Minibinder variants against a Micrococcales HIT family protein

The target is a histidine triad (HIT) family protein from Micrococcales, and the sequence here may be one domain of it. Its binding site combines helical surface with neighbouring loops. The binder is a 79-residue minibinder.

Target: MATRSHEPQQYVCPFCQLQRGNFDEWNRPSDIVAVSEHAYARVAPKWWPNNPGAVLVMPRMHVENIYALPSDIGHDLWDLTQRIATGVRASYDCEGTSIRQHNEPAGDQDVWHVHVHVFPRFVGDELYLRHRESEWVTPDERAHFGQLLRRELGEPIDFGELGTPLG

Starting binder: EPPLTEDDLQALIRITEMRLKLAYEAMASGGSSAAARRSFFSDAIRAAERRAREQSDDEIDYLRAKLELYQEELERLRR

Structure prediction before any mutation:
């Protein structure tokens, strides 16, 4: 099949909701760290134990997986991913970064919207040995990392002035 | 460069605490690996392991000092 899909019928995509400004107690405006023409980035709501402040970079358009990602959107997505990785490297005192993107259940995809992980890496963090150990992180704790990154990236405004998708 | 805010310091404290945790775990589990013990028959090999362990201790001292500086600055900002 050229177009296999795993998303449920009438899927309510959490990244599309965030893109539209539909925030809640767990998905706050302060999670957003950058917005480009076709993509945006947020502090991840779930972190692996030794990789605090990991970031998700997503296309603004709903695209389920990499196979359907239009090339021009993919270029902008990767440019923003590079900008995020550079900002994380500059501001987290980390010893490296890792970038991952998951497609389909066998590839460990669990949200049916393309998203690229940018992980701060530290010697001994065992990220790849601990793939099932991610846990939800409080919005307040995530907010500290959002601010650190926005400061580094040159995004200094409070969230209401970042051109949030409420309009 | 603008000064660190309370949010910046809280994120950096979290990162530094995590790095300390990892450094302590490495020292506790790998101060002398089982493979290294089986392989070591010379003083030169044992000396290299001691130097590597000492370098880990230096990193812990560095991270502790860094953590204390961030914590003191956060306390100062809260006054």
């Amino acid at each position: 099949m050229a177009t296999r899909s795993h998303e449920p019928q009438q899927y309510v995509c959490p990244f599309c909701q965030l893109q539209r400004g539909n925030f809640d107690e767990w998905n706050r405006p302060s999670d957003i760290v950058a917005v480009s023409e076709h993509a945006y980035a947020r502090v991840a709501p779930k972190w692996w134990p030794n990789n605090p402040g990991a970031v998700l970079v997503m296309p603004r358009m709903h695209v389920e997986n990499i196979y359907a990602l239009p090339s021009d959107i993919g270029h902008d997505l990767w440019d923003l991913t590079q900008r995020i990785a550079t900002g994380v490297r500059a501001s987290y005192d980390c010893e490296g970064t890792s970038i991952r993107q998951h497609n389909e259940p066998a590839g460990d995809q669990d949200v049916w919207h393309v998203h690229v992980h940018v992980f701060p890496r530290f010697v001994g963090d065992e990220l790849y040995l601990r793939h099932r150990e991610s846990e939800w992180v409080t919005p307040d704790e995530r907010a500290h990392f959002g601010q650190l990154l926005r400061r580094e990236l040159g995004e200094p405004i409070d969230f209401g002035e970042l051109g949030t998708p409420l309009g | 460069e603008p000064p660190l805010t309370e949010d910046d310091l809280q994120a950096l404290i979290r990162i530094t605490e995590m790095r300390l945790k990892l450094a302590y775990e490495a020292m506790a589990s790998g101060g002398s690996s089982a493979a290294a013990r089986r392989s070591f028959f010379s003083d030169a090999i044992r000396a290299a392991e001691r130097r590597a362990r000492e370098q880990s201790d230096d990193e812990i001292d560095y991270l502790r000092a860094k953590l204390e500086l961030y914590q003191e600055e956060l306390e100062r900002l809260r006054r």

On the target, helix residues H144, F145 and L148 join W47, P52, Y92 and F122 in a largely nonpolar surface. Polar and charged groups come from N50, D93, E95, D125, E141, Q147 and R151. The starting binder lays helix 1 across this site, while its N-terminal loop reaches target R151 and its helix 3 reaches target D93.

Nothing here is measured: the structures are predictions, and every binding outcome is inferred from them. All mutations are in the binder. Each variant is built on the running best, initially the starting design, and compared with it.

1. M18A+K66N gives much lower predicted affinity. In the starting binder, M18 on helix 1 rests against target N50, P52 and F122, and K66 on helix 3 forms a salt bridge with target D93. The variant has no reliably modelled bound position. Alanine removes most of a nonpolar side chain and asparagine removes a charge, so either could be responsible. The starting design remains the running best.

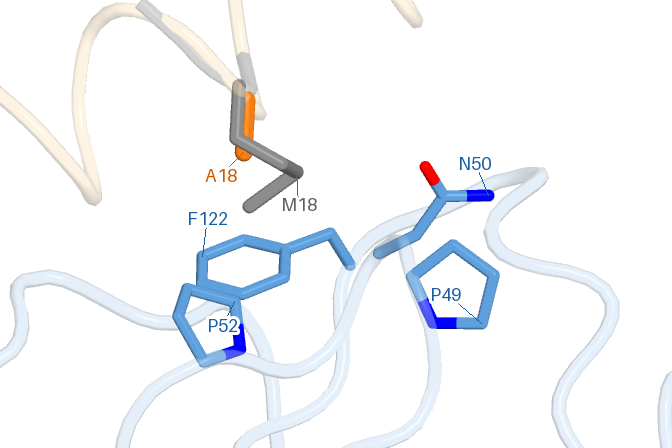
M18A beside target N50, P52 and F122, with the old side chain in gray, the new one in orange and target residues in blue. Dashes in these pictures mark polar contacts in a single prediction; the text counts only contacts that most of the models share.

2. A11W+L12H is predicted to be neutral. On helix 1, A11 touches target H144, F145 and L148; tryptophan keeps the first two and reaches W47, P52 and E141. Binder L12 lies against target L148, whereas histidine only grazes S91 and D93. Binder R19 gains a salt bridge to target E95, but binder P2, D7 and D8 each lose a contact. Gains and losses plausibly cancel, and neither mutation is kept.

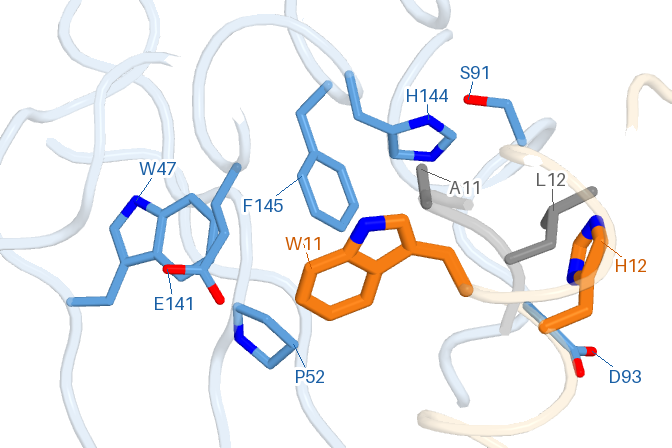
A11W+L12H among target W47, P52, S91, D93, E141, H144 and F145.

3. M18V+A52Q is predicted to be beneficial. Valine retains methionine's contacts with target N50 and P52 but gives up F122, which binder L22 now touches. Position 52 on binder helix 3 has no consistent target contact before or after. A compact, less flexible side chain at 18 may suit this target loop, though an indirect effect of A52Q cannot be excluded. This variant becomes the running best.

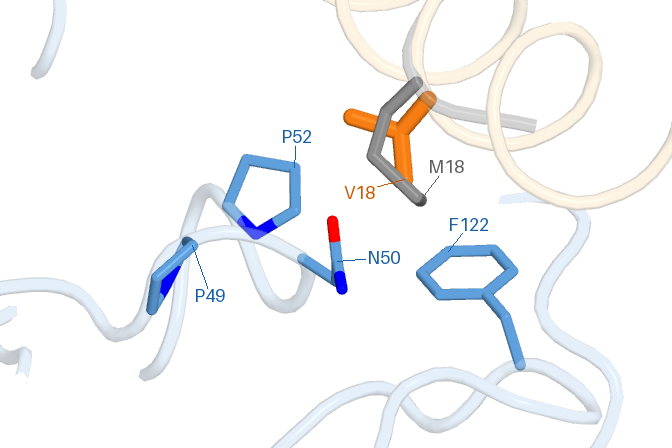
M18V next to target P49, N50, P52 and F122.

4. With A11L+K66H, predicted affinity is much lower. Binder A11 had fitted against target H144, F145 and L148, and binder K66 had paired with target D93; now the binder cannot be placed with confidence. Histidine, mostly uncharged, is a poor substitute in a salt bridge. Leucine may fit awkwardly, but size alone is no explanation, since variant 2 accommodates tryptophan. Both mutations are dropped.

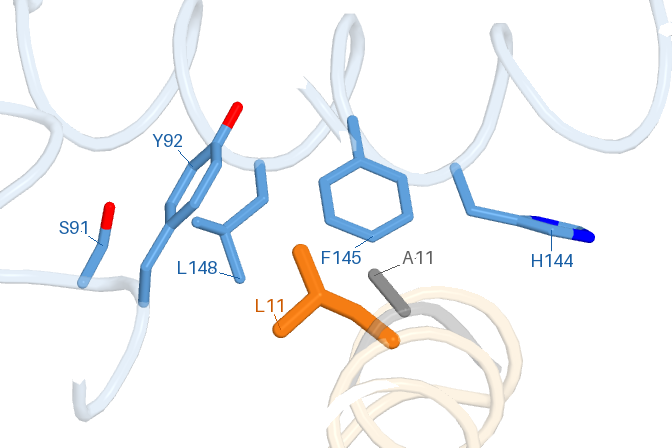
A11L with target S91, Y92, H144, F145 and L148.

5. L4F+D8E yields higher predicted affinity. In the binder's N-terminal loop, L4 only brushes target R151, while phenylalanine lies against it. On helix 1, glutamate preserves aspartate's salt bridge to target R151 and contact with L148, and adds packing against Q147 and R151. Aromatic rings pair well with arginine's flat charged group, and glutamate has extra reach, so either could help. Both enter the running best.

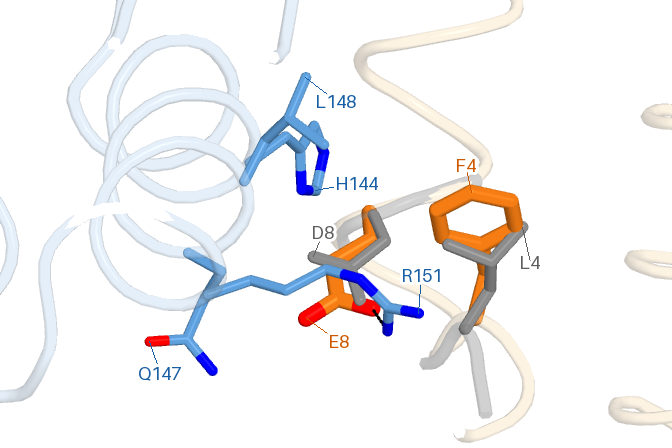
L4F+D8E alongside target H144, Q147, L148 and R151.

6. F4R+L22F is predicted to be strongly deleterious. Arginine at binder position 4 hardly meets target R151, replacing the ring that rested there with a like charge. On helix 1, phenylalanine at 22 keeps leucine's contacts with target N50, G124 and D125 but loses F122, and binder V18 trades target N50 for F122. Charge repulsion and disturbed loop packing are both plausible causes. The running best stands.

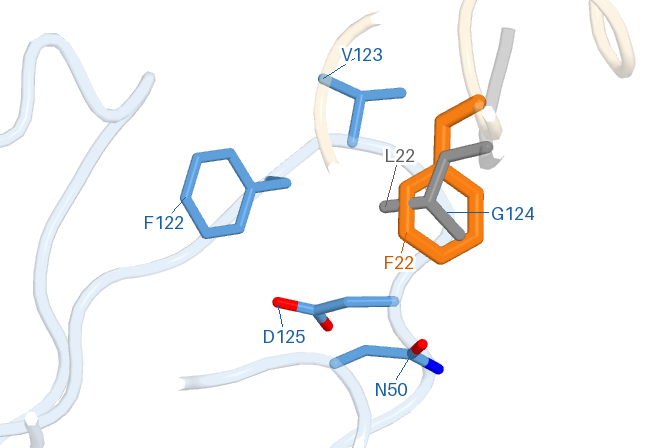
L22F near target N50, F122, G124 and D125.

7. F4L+D7S leaves predicted affinity about the same. Leucine, back at binder position 4, now packs against target R151 as phenylalanine does. Serine on helix 1 keeps aspartate's hydrogen bond to target H144 and contact with Q147, though it loses the packing on H144. Neither the ring at 4 nor the charge at 7 seems essential, which hints that D8E matters in variant 5. The pair is not carried forward.

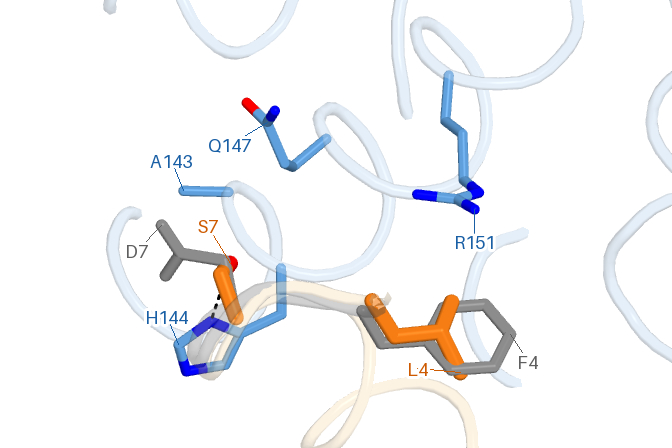
F4L+D7S with target A143, H144, Q147 and R151.

8. Q10E+L22I is predicted to be neutral. On helix 1, glutamate stays against target H144 but lacks glutamine's hydrogen bond to it. Isoleucine, like leucine, touches target N50, G124 and D125, although it misses F122. The lost contacts appear dispensable, so losing target F122 is unlikely by itself to explain variant 6. The running best is unchanged.

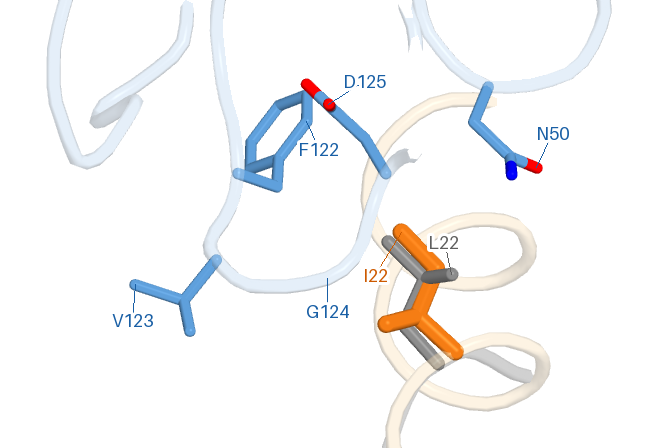
L22I beside target N50, F122, G124 and D125.

9. For P3D+V18H, predicted affinity is far lower. In the running best, the backbone of loop residue P3 hydrogen-bonds to target R151, and binder V18 sits on target N50 and P52. No dependable binding arrangement emerges for the variant. Replacing proline may loosen the binder's loop, or a polar ring may fit poorly against target P52. Neither mutation is retained.

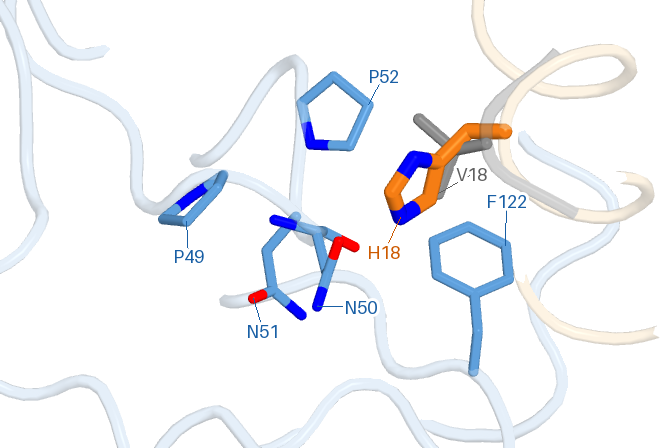
V18H with target P49, N50, N51, P52 and F122.

10. R14I+L22A is predicted to be deleterious. R14 on binder helix 1 lies along target W47, P52 and F145 and forms a salt bridge with E141; isoleucine keeps only P52 and F145. Alanine at 22 reduces leucine's loop packing to a glancing touch on target G124. Binder K21 loses its hydrogen bond to target N50, and a new one from binder Y62 to target D93 apparently does not compensate. The variant is set aside.

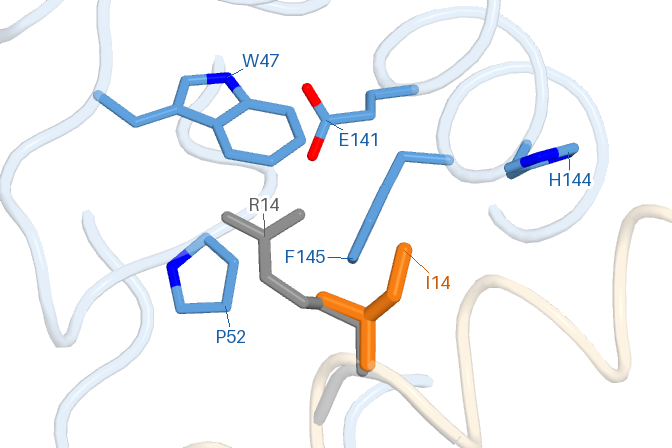
R14I among target W47, P52, E141, H144 and F145.

11. D7A+Q10L gives higher predicted affinity. Both helix 1 positions give up hydrogen bonds to target H144 but still pack against it, and alanine also keeps the contact with target Q147. Binder T5 gains a hydrogen bond to that glutamine. Exposed hydrogen bonds compete with water, so nonpolar cover may serve target H144 better; alanine also favors a helix more than aspartate does. Their separate effects are unknown, and both join the running best.

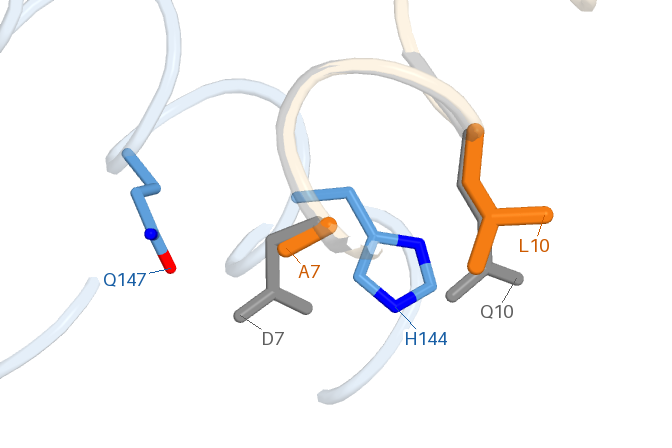
D7A+Q10L next to target H144 and Q147.

12. P2I+A11F is predicted to be highly deleterious. Beforehand, the backbone of binder loop residue P2 hydrogen-bonds to target R151, and binder A11 nestles against target H144, F145 and L148. The variant's placement is too uncertain to assign contacts. Phenylalanine may be unable to settle as tryptophan does alongside L12H, or the loop may depend on proline's rigidity. The running best stays as it is.

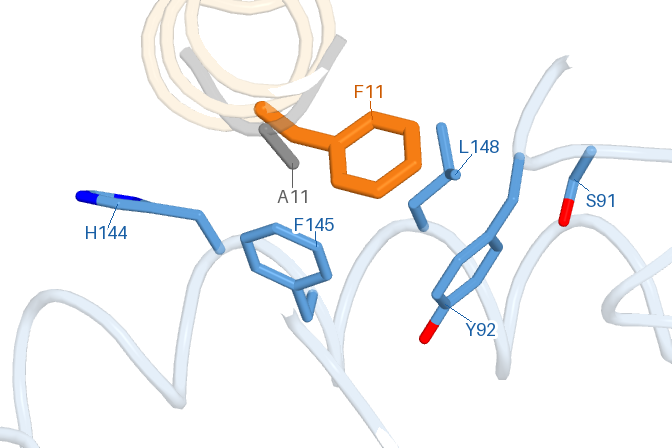
A11F near target S91, Y92, H144, F145 and L148.

13. With L12V+R19F, predicted affinity is much lower. On binder helix 1, L12 had touched target L148, while R19 had rested on target F122 and held D93 through a salt bridge and a hydrogen bond to its backbone. The variant yields no convincing bound structure. Phenylalanine can make neither polar interaction, and valine is shorter and less helix-friendly than leucine, so both may contribute. Neither is kept.

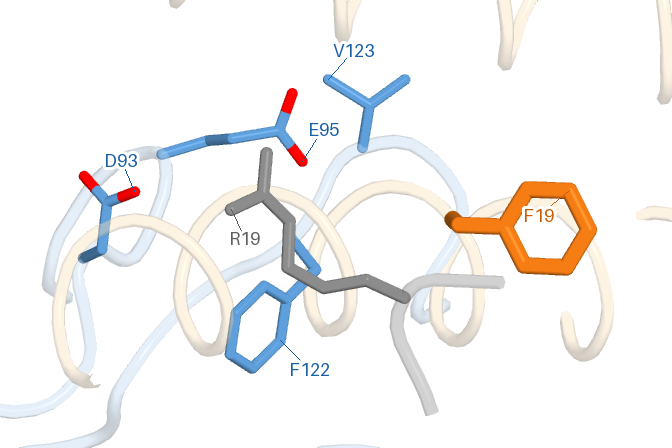
R19F, with the variant overlaid on the earlier design's pose, beside target D93, E95, F122 and V123.

14. P2W+L22Y is predicted to be strongly deleterious. Tryptophan only skims target R151 and loses proline's backbone hydrogen bond, although binder E1 picks one up. Tyrosine keeps leucine's contacts with target N50, G124 and D125 and adds a hydrogen bond to N50, while binder V18 gains target F122. These contacts do not explain so large a drop, but it echoes the earlier variants lacking binder P2 or carrying a ring at 22. The pair is discarded.

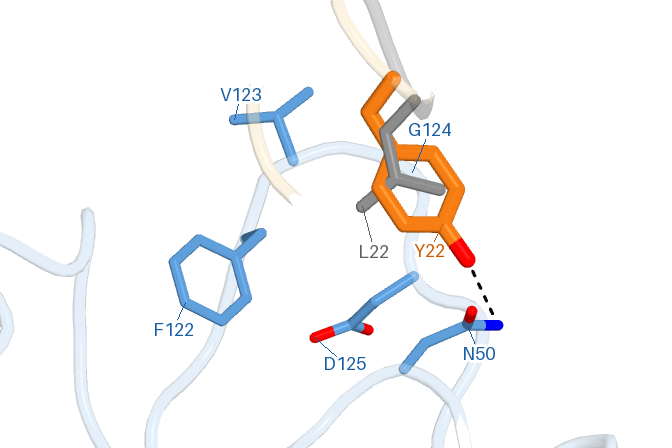
L22Y alongside target N50, F122, G124 and D125.

15. E8L+I15M results in far lower predicted affinity. Leucine at 8 still covers target Q147, L148 and R151 but cannot form glutamate's salt bridge. In the middle of helix 1, methionine keeps isoleucine's contacts with target Y92 and F145 but loses F122. Binder P3 also loses its backbone hydrogen bond to target R151. New packing of binder V18 on target F122 and binder R19 on target D93 seems insufficient to offset this. The running best holds.

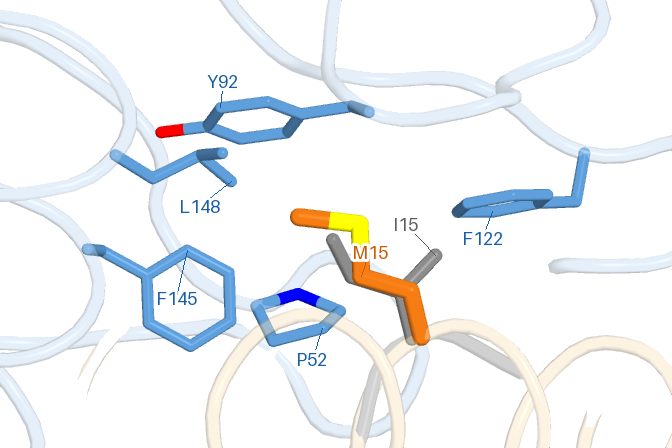
I15M among target P52, Y92, F122, F145 and L148.

16. E1D+V18A is predicted to be deleterious. At the binder's N terminus, E1 forms a salt bridge with target R151, which the shorter aspartate scarcely reaches. Alanine at 18 keeps valine's contact with target P52 but loses N50. Each shortening removes an interaction, and either may account for the decline. Neither mutation is adopted.

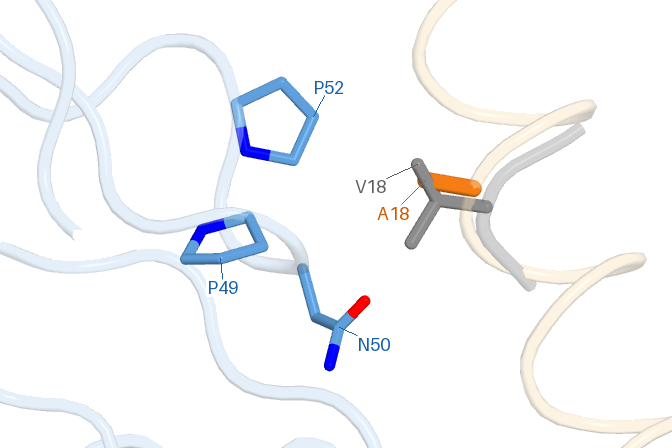
V18A beside target P49, N50 and P52.

The best design overall is variant 11, which carries L4F+D7A+D8E+Q10L+M18V+A52Q. Its predicted affinity is much higher than that of the starting design, and its interface is modelled with confidence.

Final binder: EPPFTEAELLALIRITEVRLKLAYEAMASGGSSAAARRSFFSDAIRAAERRQREQSDDEIDYLRAKLELYQEELERLRR

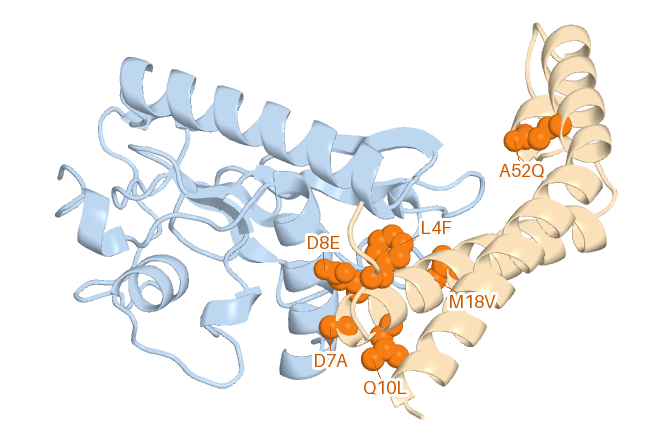
The whole final complex, with the target in pale blue, the binder in pale orange and side chains that differ from the start as orange spheres.

For this target, the predictions favor a helix with a compact nonpolar face, although paired mutations leave each position's preference an inference. Binder A7, L10, A11 and L12 cover the target helix around H144 and L148, and binder I15 meets target Y92, F122 and F145. Against the target's loops, the favored binder side chains are medium-sized and aliphatic: valine at 18, and leucine or isoleucine at 22.

Around that face, the predictions favor long side chains of complementary charge: binder E1 and E8 for target R151, binder R14 for target E141, and binder R19 for target D93. They also favor keeping binder P2 and P3, whose backbones engage target R151, with phenylalanine or leucine at 4. Hydrogen bonds to target H144 appear unnecessary.

The binder changes to avoid, judging by predicted affinity, are removing those charges or prolines, aromatic rings at 18 or 22, alanine at either, and arginine at 4. Enlarging A11 is risky, being tolerated only as tryptophan together with L12H. Binder K66 has no steady contact in the final model, but both variants that replace it fare much worse, so the predictions favor leaving it in place.